# A nanobody against an M48 family metallopeptidase

The starting design was a nanobody of 116 residues, modelled against a helix and a neighboring strand of an M48 family metallopeptidase from Atopobiaceae. All structures and all effects on binding described here were computed, and none was measured.

Target sequence: MAGSSRCPGAPPPDEVYRAEVARRLPEVAARMERAVGARASGWQLRAMSTRWGSCTPGTGRIRINVRLAAYPPACLDYVVAHELTHLLEPGHGERFHVLLARAYPDERAIRALLRRPPHDVAATDSFPAGNTHETAAG

Starting nanobody: QVQLQESGGGLVQAGGSLRLSCVASGRTLSSDDMVWFRQAPGKERKFVAAIIGGEITYAESVKGRFTISRDNAKNTVHLQMNSLKPEDTAVYYCHSFNPVTQWLYWGKGTQVTVSS

Predicted starting complex, target first:
Amino acid sequence: MAGSSRCPGAPPPDEVYRAEVARRLPEVAARMERAVGARASGWQLRAMSTRWGSCTPGTGRIRINVRLAAYPPACLDYVVAHELTHLLEPGHGERFHVLLARAYPDERAIRALLRRPPHDVAATDSFPAGNTHETAAG
Amino acid sequence: QVQLQESGGGLVQAGGSLRLSCVASGRTLSSDDMVWFRQAPGKERKFVAAIIGGEITYAESVKGRFTISRDNAKNTVHLQMNSLKPEDTAVYYCHSFNPVTQWLYWGKGTQVTVSS
Repeated sequence: MAGSSRCPGAPPPDEVYRAEVARRLPEVAARMERAVGARASGWQLRAMSTRWGSCTPGTGRIRINVRLAAYPPACLDYVVAHELTHLLEPGHGERFHVLLARAYPDERAIRALLRRPPHDVAATDSFPAGNTHETAAG
Repeated sequence: QVQLQESGGGLVQAGGSLRLSCVASGRTLSSDDMVWFRQAPGKERKFVAAIIGGEITYAESVKGRFTISRDNAKNTVHLQMNSLKPEDTAVYYCHSFNPVTQWLYWGKGTQVTVSS
């Protein structure tokens, strides 16, 4: 096996996911900031084991799980909108869902996808072209 | 809020050259992974060139024509673009990612238009 190739069926490394999220995030953030009516003060990317994102409302910082790159593109959209909505409403009660629905009206399907492992949801190729997981720098 | 600022874009004839610059105010870029992307109308952002941990890489479509460089004394990253083609027409974006702090930054982009 070539040193740069991964075994069939193995997930890509997290740095590949990070490069893909970094490539997509500026457009997604701009669109969802407009739709929600809130603006983040900054963005961090990391691999997380227990959540898809987080928001620190006091600072406006939003953290995004890079492993969202393994899911259909709408999943990143949803998580970004979800975390931006926390800048307006910290809880998950009725007001949160009303605000979120302005940006993402039908969250049920996306939430169901995010509960499944990525292999089961057959994410469309969201990675760079080809069978090699070319590391997009940055 | 610290942002990146791209400059140096413009209108140029095919075969011409442009030099893009990317700067940050309020923080040092020397330890960051630096990436240039470009986005043509109606398309997603595509990778162009990067400096990651001192290693330089290019998209195949720009190898031999574009050169990325870092000038730490001026806290600036450059993209020298030679032998420009109409297919290079896009908004060019500079991204920075610090692998220790995990902050991601990007700029508003600079338009490059290559006429035939």

Residues are numbered sequentially along each chain, without an antibody numbering scheme. The binder's CDR3 loop ran beside the target strand, where Thr101, Gln102 and Leu104 made backbone hydrogen bonds to target Gln44, Leu45 and Trp43, respectively. Binder Trp103 lay across target Gly42, Trp43, Gln44 and Arg61.

On the helix, binder Phe97 rested against target Arg18 and binder His95 against target Pro26. The framework also took part: Phe37, Glu44 and Arg45 gathered around target Arg23, with Glu44 forming a salt bridge, while Trp106 touched target Leu25, Pro26, Ala29 and Trp43.

Each round edited the best design so far, called the parent sequence, and was judged against it. All edits refer to the binder.

## CDR3 between the helix and the strand

In round 1, introducing p.Phe97Tyr + p.Asn98Asp was predicted to lower binding sharply. Phe97 had leaned on target Arg18, whereas Asn98 had no stable partner. The edits added a hydroxyl and a negative charge, but the variant could not be placed reliably on the target, so no new contacts were available to explain the loss. The parent sequence was kept.

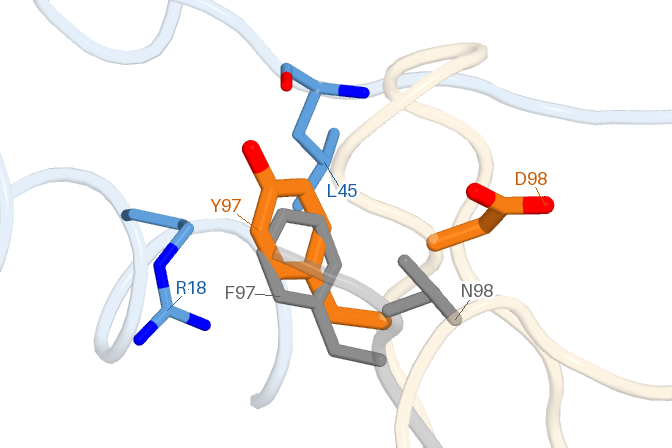
The p.Phe97Tyr + p.Asn98Asp variant is laid onto the earlier pose near target Arg18 and Leu45, with old side chains gray, new ones orange and target residues blue. The close-ups each come from a single predicted structure, whose polar contacts are dashed; the text goes by what most predictions agree on, which may be fewer bonds.

In round 2, with p.Glu55Arg + p.Gln102Gly, the binder was expected to bind better. Gly102 gave up the glutamine's contact with target Arg46 but retained the backbone hydrogen bond to target Leu45, which needs no side chain. Binder Leu104 also gained contact with target Leu25. Position 55, in CDR2, had no steady partner with either charge. Neither edit could be credited alone, and both entered the parent sequence.

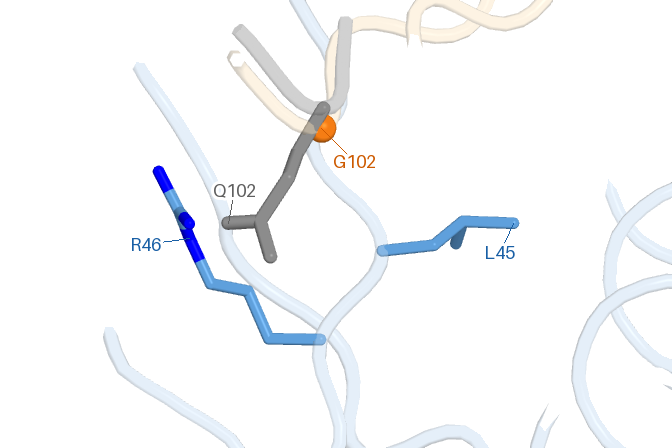
The p.Gln102Gly edit is shown with target Leu45 and Arg46.

In round 3, the p.Phe97Tyr + p.Asn98Asp variant of this new parent sequence was a far worse predicted binder. Phe97 had by then been touching both target Arg18 and Leu45, and Asn98 still lacked a partner. Again no dependable pose emerged, so the changes at 55 and 102 had not made the pair acceptable, and it was discarded.

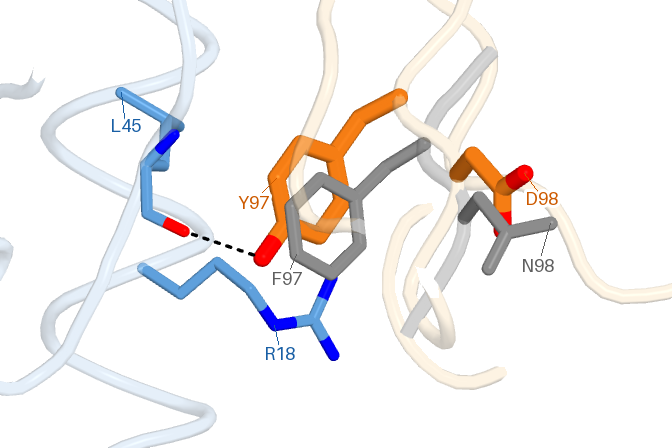
The p.Phe97Tyr + p.Asn98Asp edits are shown with target Arg18 and Leu45.

In round 4, the p.Phe97Met + p.Gly102Asn change hurt modelled binding badly. Methionine still reached target Arg18 but no longer touched Leu45. Asn102 kept the backbone bond and restored contact with target Arg46. A flexible chain may have bridged helix and strand less well than a flat ring, although the asparagine could also have contributed. Neither edit was kept.

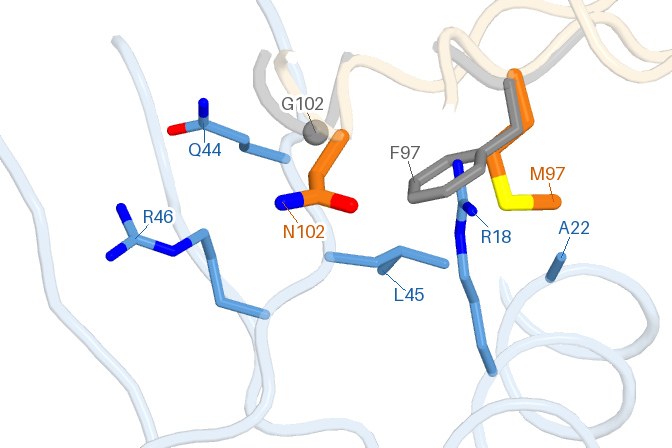
The p.Phe97Met + p.Gly102Asn edits are shown with target Arg18, Ala22, Gln44, Leu45 and Arg46.

In round 5, p.Phe97Tyr + p.Pro99Arg was predicted to enhance affinity. Tyr97 preserved the ring's contacts with target Arg18 and Leu45 and added a hydrogen bond to the Leu45 backbone. Pro99 had made no lasting contact, but Arg99 formed a salt bridge with target Glu15. The gain came despite that arginine's proximity to the like charge of target Arg18, and despite binder Leu104 losing touch with target Leu25.

Both edits were carried forward. Because tyrosine was acceptable here, Asp98 became the likelier cause of the losses in rounds 1 and 3, unless Arg99 was masking a cost of the tyrosine.

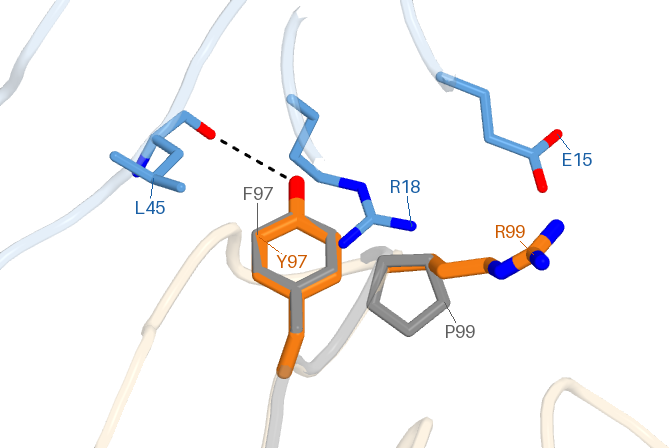
The p.Phe97Tyr + p.Pro99Arg edits are shown with target Glu15, Arg18 and Leu45.

## The two sides of the target strand

In round 6, introducing p.Trp103Gln + p.Leu104Asp was predicted to weaken binding greatly. Trp103 had covered target Gly42, Trp43, Gln44 and Arg61, while Leu104 had nestled against target Ala22 and Leu45. The variant had no trustworthy pose and was dropped. Removing a broad ring and placing a carboxylate among nonpolar groups were both plausible causes.

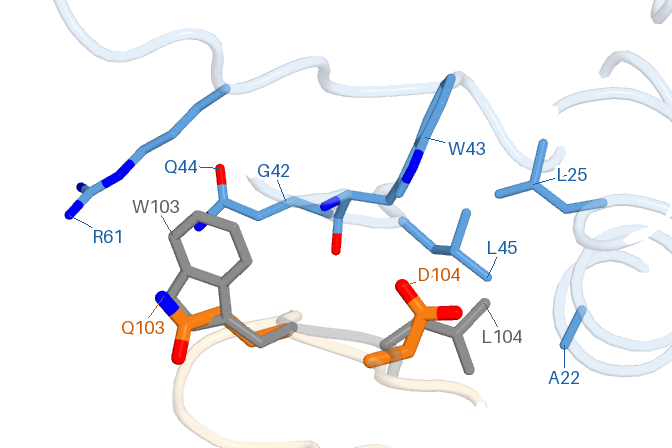
The p.Trp103Gln + p.Leu104Asp variant is laid onto the earlier pose beside target Ala22, Leu25, Gly42 to Leu45 and Arg61.

In round 7, with p.Tyr97Phe + p.Thr101Ile, the binder was expected to bind far worse. Phenylalanine lacked the hydroxyl needed for the bond to target Leu45. Thr101 had bonded to target Gln44 through the backbone, which isoleucine could in principle also do, but threonine's own hydroxyl may have helped shape the loop. With no reliable placement of the variant, this remained conjecture, and the parent sequence stood.

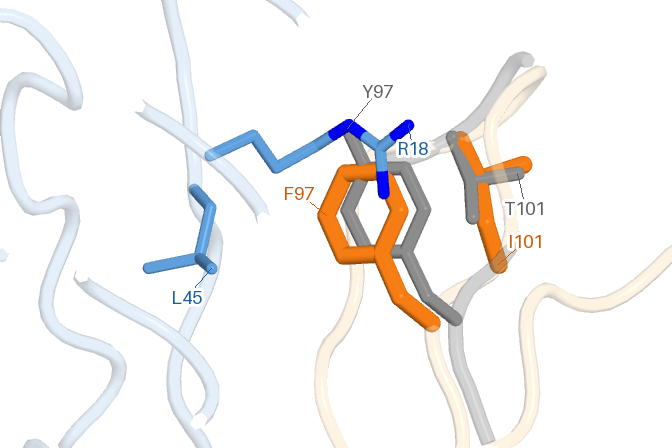
The p.Tyr97Phe + p.Thr101Ile edits are shown with target Arg18 and Leu45.

In round 8, the p.Ile52Ala + p.Trp103Lys variant was computed to be a much poorer binder than the parent sequence. Shortening Ile52 in CDR2 removed a glancing contact with target Glu15. Lys103 only grazed target Trp43, where tryptophan had covered a whole patch. The pose moved, and binder Trp106 came away from target Leu25, Ala29 and Trp43. This suggested that the ring at 103 helped seat the rest of the binder. The pair was rejected.

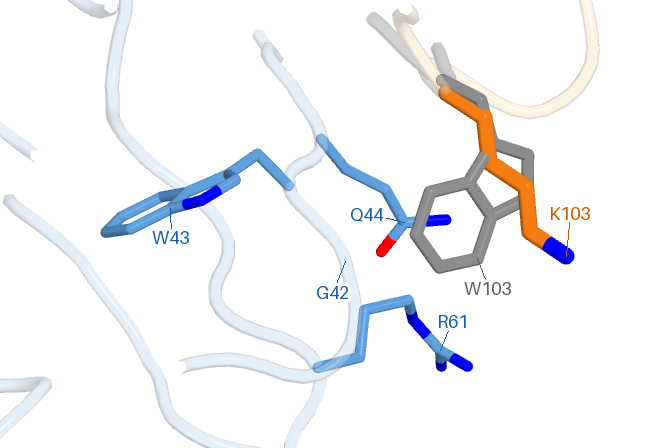
The p.Trp103Lys edit is shown with target Gly42, Trp43, Gln44 and Arg61.

In round 9, the p.Arg55Phe + p.Trp103Phe change hurt predicted binding. Neither residue at 55 had a steady partner. Phe103 held on to target Trp43, Gln44 and Arg61 but fell short of Gly42. The loss was milder than in the round with lysine, consistent with a smaller ring doing part of tryptophan's job, though the accompanying edits differed. The parent sequence was unchanged.

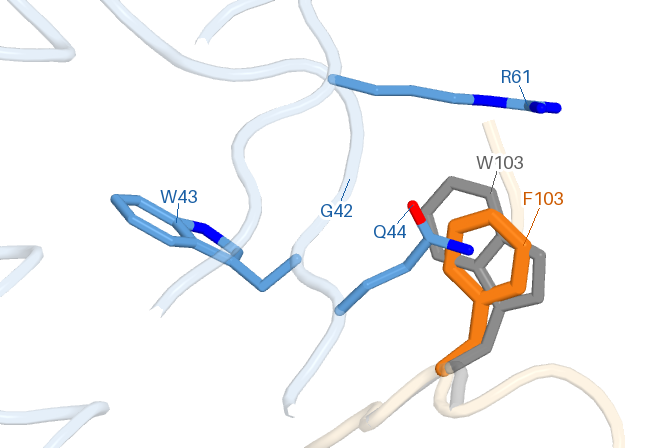
The p.Trp103Phe edit is shown with target Gly42, Trp43, Gln44 and Arg61.

## The turn near Gln44 and Arg46

In round 10, p.Tyr97Phe + p.Gly102Asp was predicted to be roughly neutral for affinity. Phe97 kept the contacts with target Arg18 and Leu45 but lost the hydrogen bond. Asp102 maintained the backbone pairing and touched target Gln44, without forming a salt bridge to Arg46. The parent sequence was retained. The result pointed to Ile101 as the main problem in round 7, although aspartate might have offset some cost of phenylalanine here.

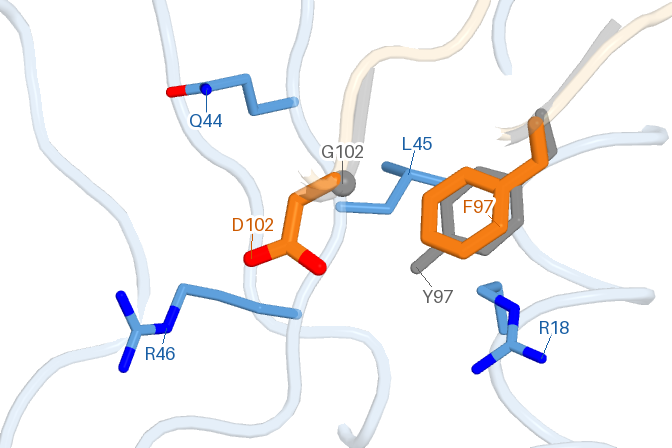
The p.Tyr97Phe + p.Gly102Asp edits are shown with target Arg18 and Gln44 to Arg46.

In round 11, introducing p.Thr101Glu + p.Gly102Lys was predicted to lower binding. Both positions kept their backbone bonds, and Lys102 added contacts with target Gln44 and Arg46. The contacts alone therefore did not explain the decline. A positive charge beside Arg46 may have been unfavorable, or the loop may have depended on threonine. Both edits were set aside.

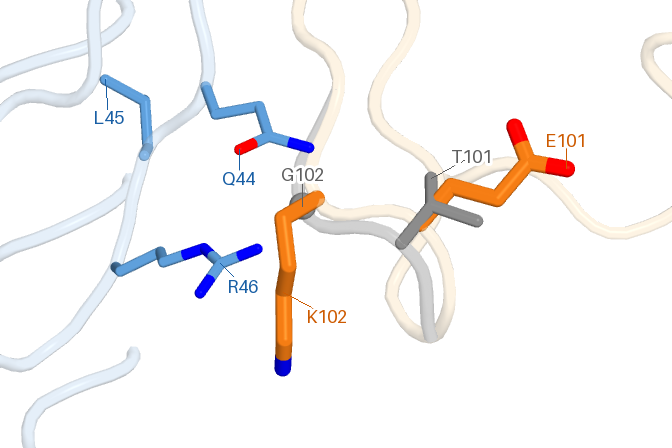
The p.Thr101Glu + p.Gly102Lys edits are shown with target Gln44, Leu45 and Arg46.

In round 12, with p.Asp33Gln + p.Gly102Arg, the binder was expected to bind worse. Asp33 in CDR1 had formed a salt bridge with target Arg18, which glutamine replaced with a hydrogen bond. Arg102 kept the backbone pairing and lay against target Gln44 and Arg46, bringing like charges close together. Either the lost attraction or the added repulsion could have accounted for the result, and the pair was not adopted.

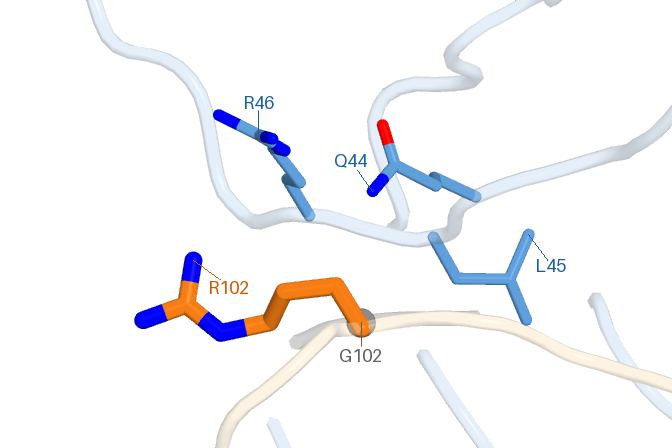
The p.Gly102Arg edit is shown with target Gln44, Leu45 and Arg46.

## The helix face and the surrounding loops

In round 13, the p.Tyr97Lys + p.Leu104Arg variant was a far weaker predicted binder than the parent sequence. Lys97 held none of tyrosine's contacts. Arg104 kept the backbone bond to target Trp43 and touched Trp43 and Leu45, but left Ala22.

The binder shifted, bringing its Trp103 against target Ile62 and Arg63 and its Tyr105 against target Ser41, while its Phe37, Glu44 and Arg45 lost their interactions with target Arg23. The long, positive side chains probably suited the arginine-rich helix poorly. Neither was kept.

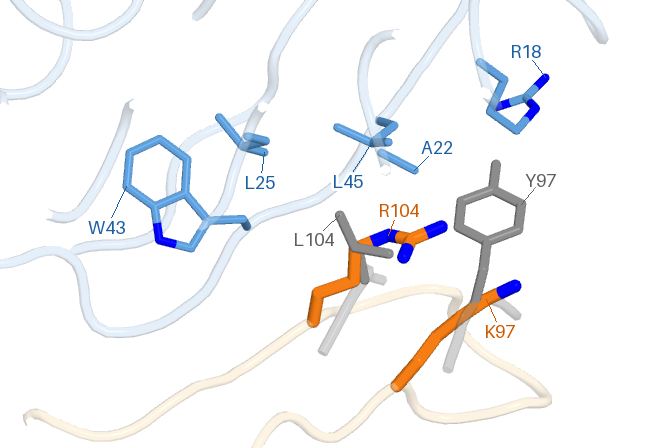
The p.Tyr97Lys + p.Leu104Arg edits are shown with target Arg18, Ala22, Leu25, Trp43 and Leu45.

In round 14, the p.Arg55Tyr + p.Trp103Thr change severely hurt modelled binding. Arg55 had lacked a stable partner, whereas Trp103 had covered the strand and target Arg61. The variant found no convincing pose and was discarded. Threonine's small size fitted the earlier losses at 103, but an effect of Tyr55 could not be excluded.

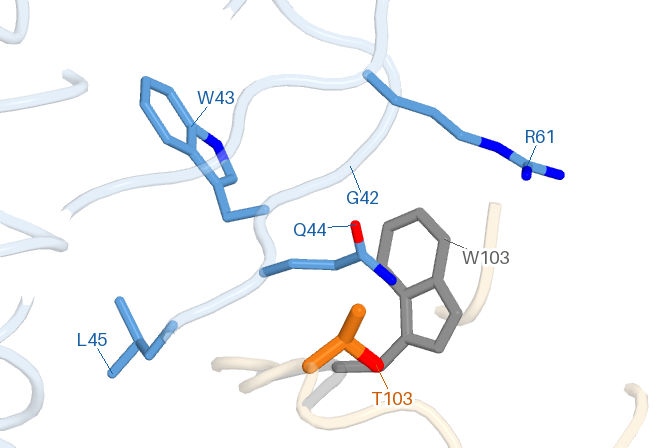
The p.Arg55Tyr + p.Trp103Thr variant is laid onto the earlier pose beside target Gly42 to Leu45 and Arg61.

In round 15, p.Asp33Gly + p.Arg55Tyr was predicted to reduce affinity strongly. Glycine removed the carboxylate that had paired with target Arg18 and, unlike glutamine, offered no side chain to hydrogen-bond in its place. The placement was again unreliable, and the parent sequence stayed. Since Tyr55 appeared in this loss and the previous one, the missing salt bridge could not take all the blame with certainty.

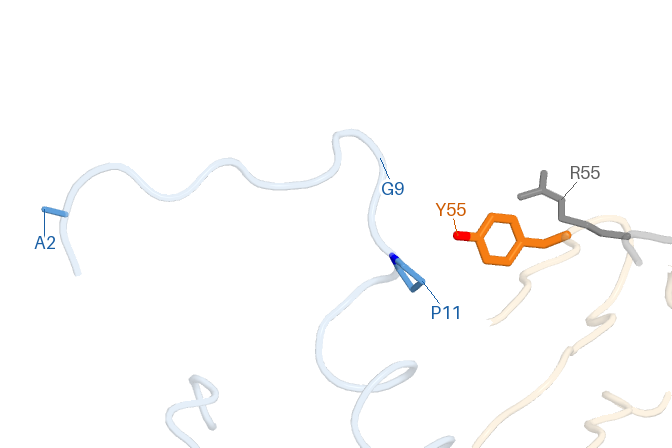
The p.Arg55Tyr edit is shown with target Ala2, Gly9 and Pro11.

In round 16, introducing p.Tyr97His + p.Leu104Ala was predicted to raise binding. Histidine did what tyrosine had done, touching target Arg18 and Leu45 and hydrogen-bonding to the Leu45 backbone. Ala104 gave up target Ala22 but kept its contact with Leu45 and its backbone bond to Trp43.

The pose shifted. Binder Phe37 reached target Ala22, binder Arg55 formed a salt bridge with target Glu15, and binder His95 left target Pro26 and hydrogen-bonded to Arg18. Binder Trp106 lost target Ala29. The smaller side chains may together have let the binder settle more favorably against the helix. Both edits were carried forward.

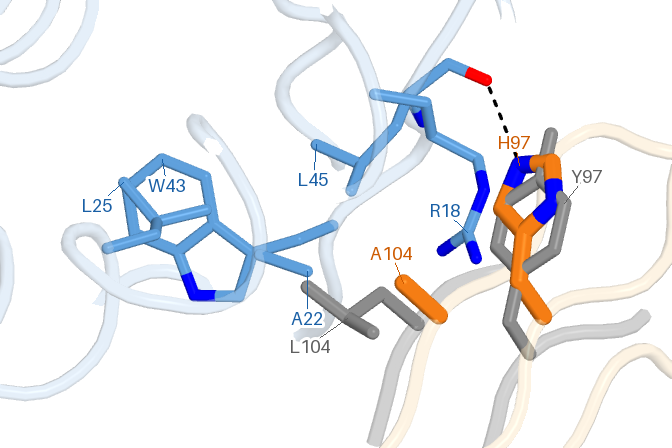
The p.Tyr97His + p.Leu104Ala edits are shown with target Arg18, Ala22, Leu25, Trp43 and Leu45.

## The whole interface

Round 16 gave the best design overall, which differed from the start by p.Glu55Arg + p.Phe97His + p.Pro99Arg + p.Gln102Gly + p.Leu104Ala. Its interface was modelled with confidence, and it was predicted to bind far better than the starting nanobody.

Final nanobody: QVQLQESGGGLVQAGGSLRLSCVASGRTLSSDDMVWFRQAPGKERKFVAAIIGGRITYAESVKGRFTISRDNAKNTVHLQMNSLKPEDTAVYYCHSHNRVTGWAYWGKGTQVTVSS

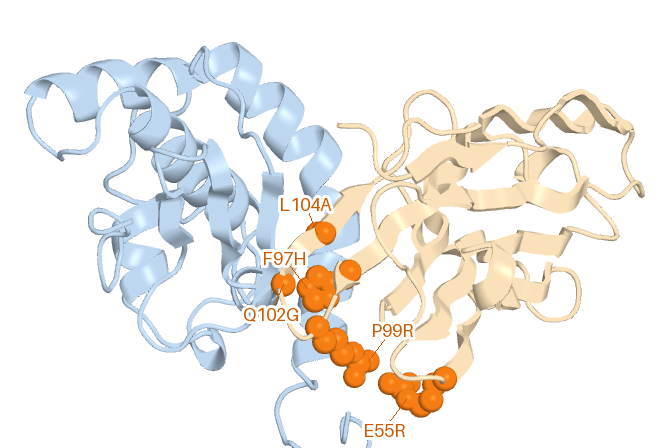
The final complex is shown with the target pale blue, the binder pale orange and the side chains that differ from the start as orange spheres.

Along the strand, the predictions favored backbone hydrogen bonds from binder residues 100, 101, 102 and 104 to target residues Trp43 through Arg46, with the large ring of Trp103 spread over target Gly42, Trp43, Gln44 and Arg61. Threonine was preferred at 101, and glycine sufficed at 102, where aspartate also appeared tolerable. Between strand and helix, they favored a ring at 97, ideally one able to hydrogen-bond to target Leu45, and an uncharged residue at 104, with alanine alongside His97 faring best.

On the helix, they favored complementary charges: binder Arg55 and Arg99 facing target Glu15, binder Glu44 facing target Arg23, and binder Asp33 left in place near target Arg18. Framework Phe37, Arg45 and Trp106 covered the stretch from target Ala22 to Pro26, although they were never varied.

Because edits came in pairs, the cautions remained inferences. The predictions disfavored variants that replaced Trp103 or Thr101, removed the ring at 97 or the acid at 33, or introduced an acid at 98, a charge at 104 or a positive side chain at 102 beside target Arg46.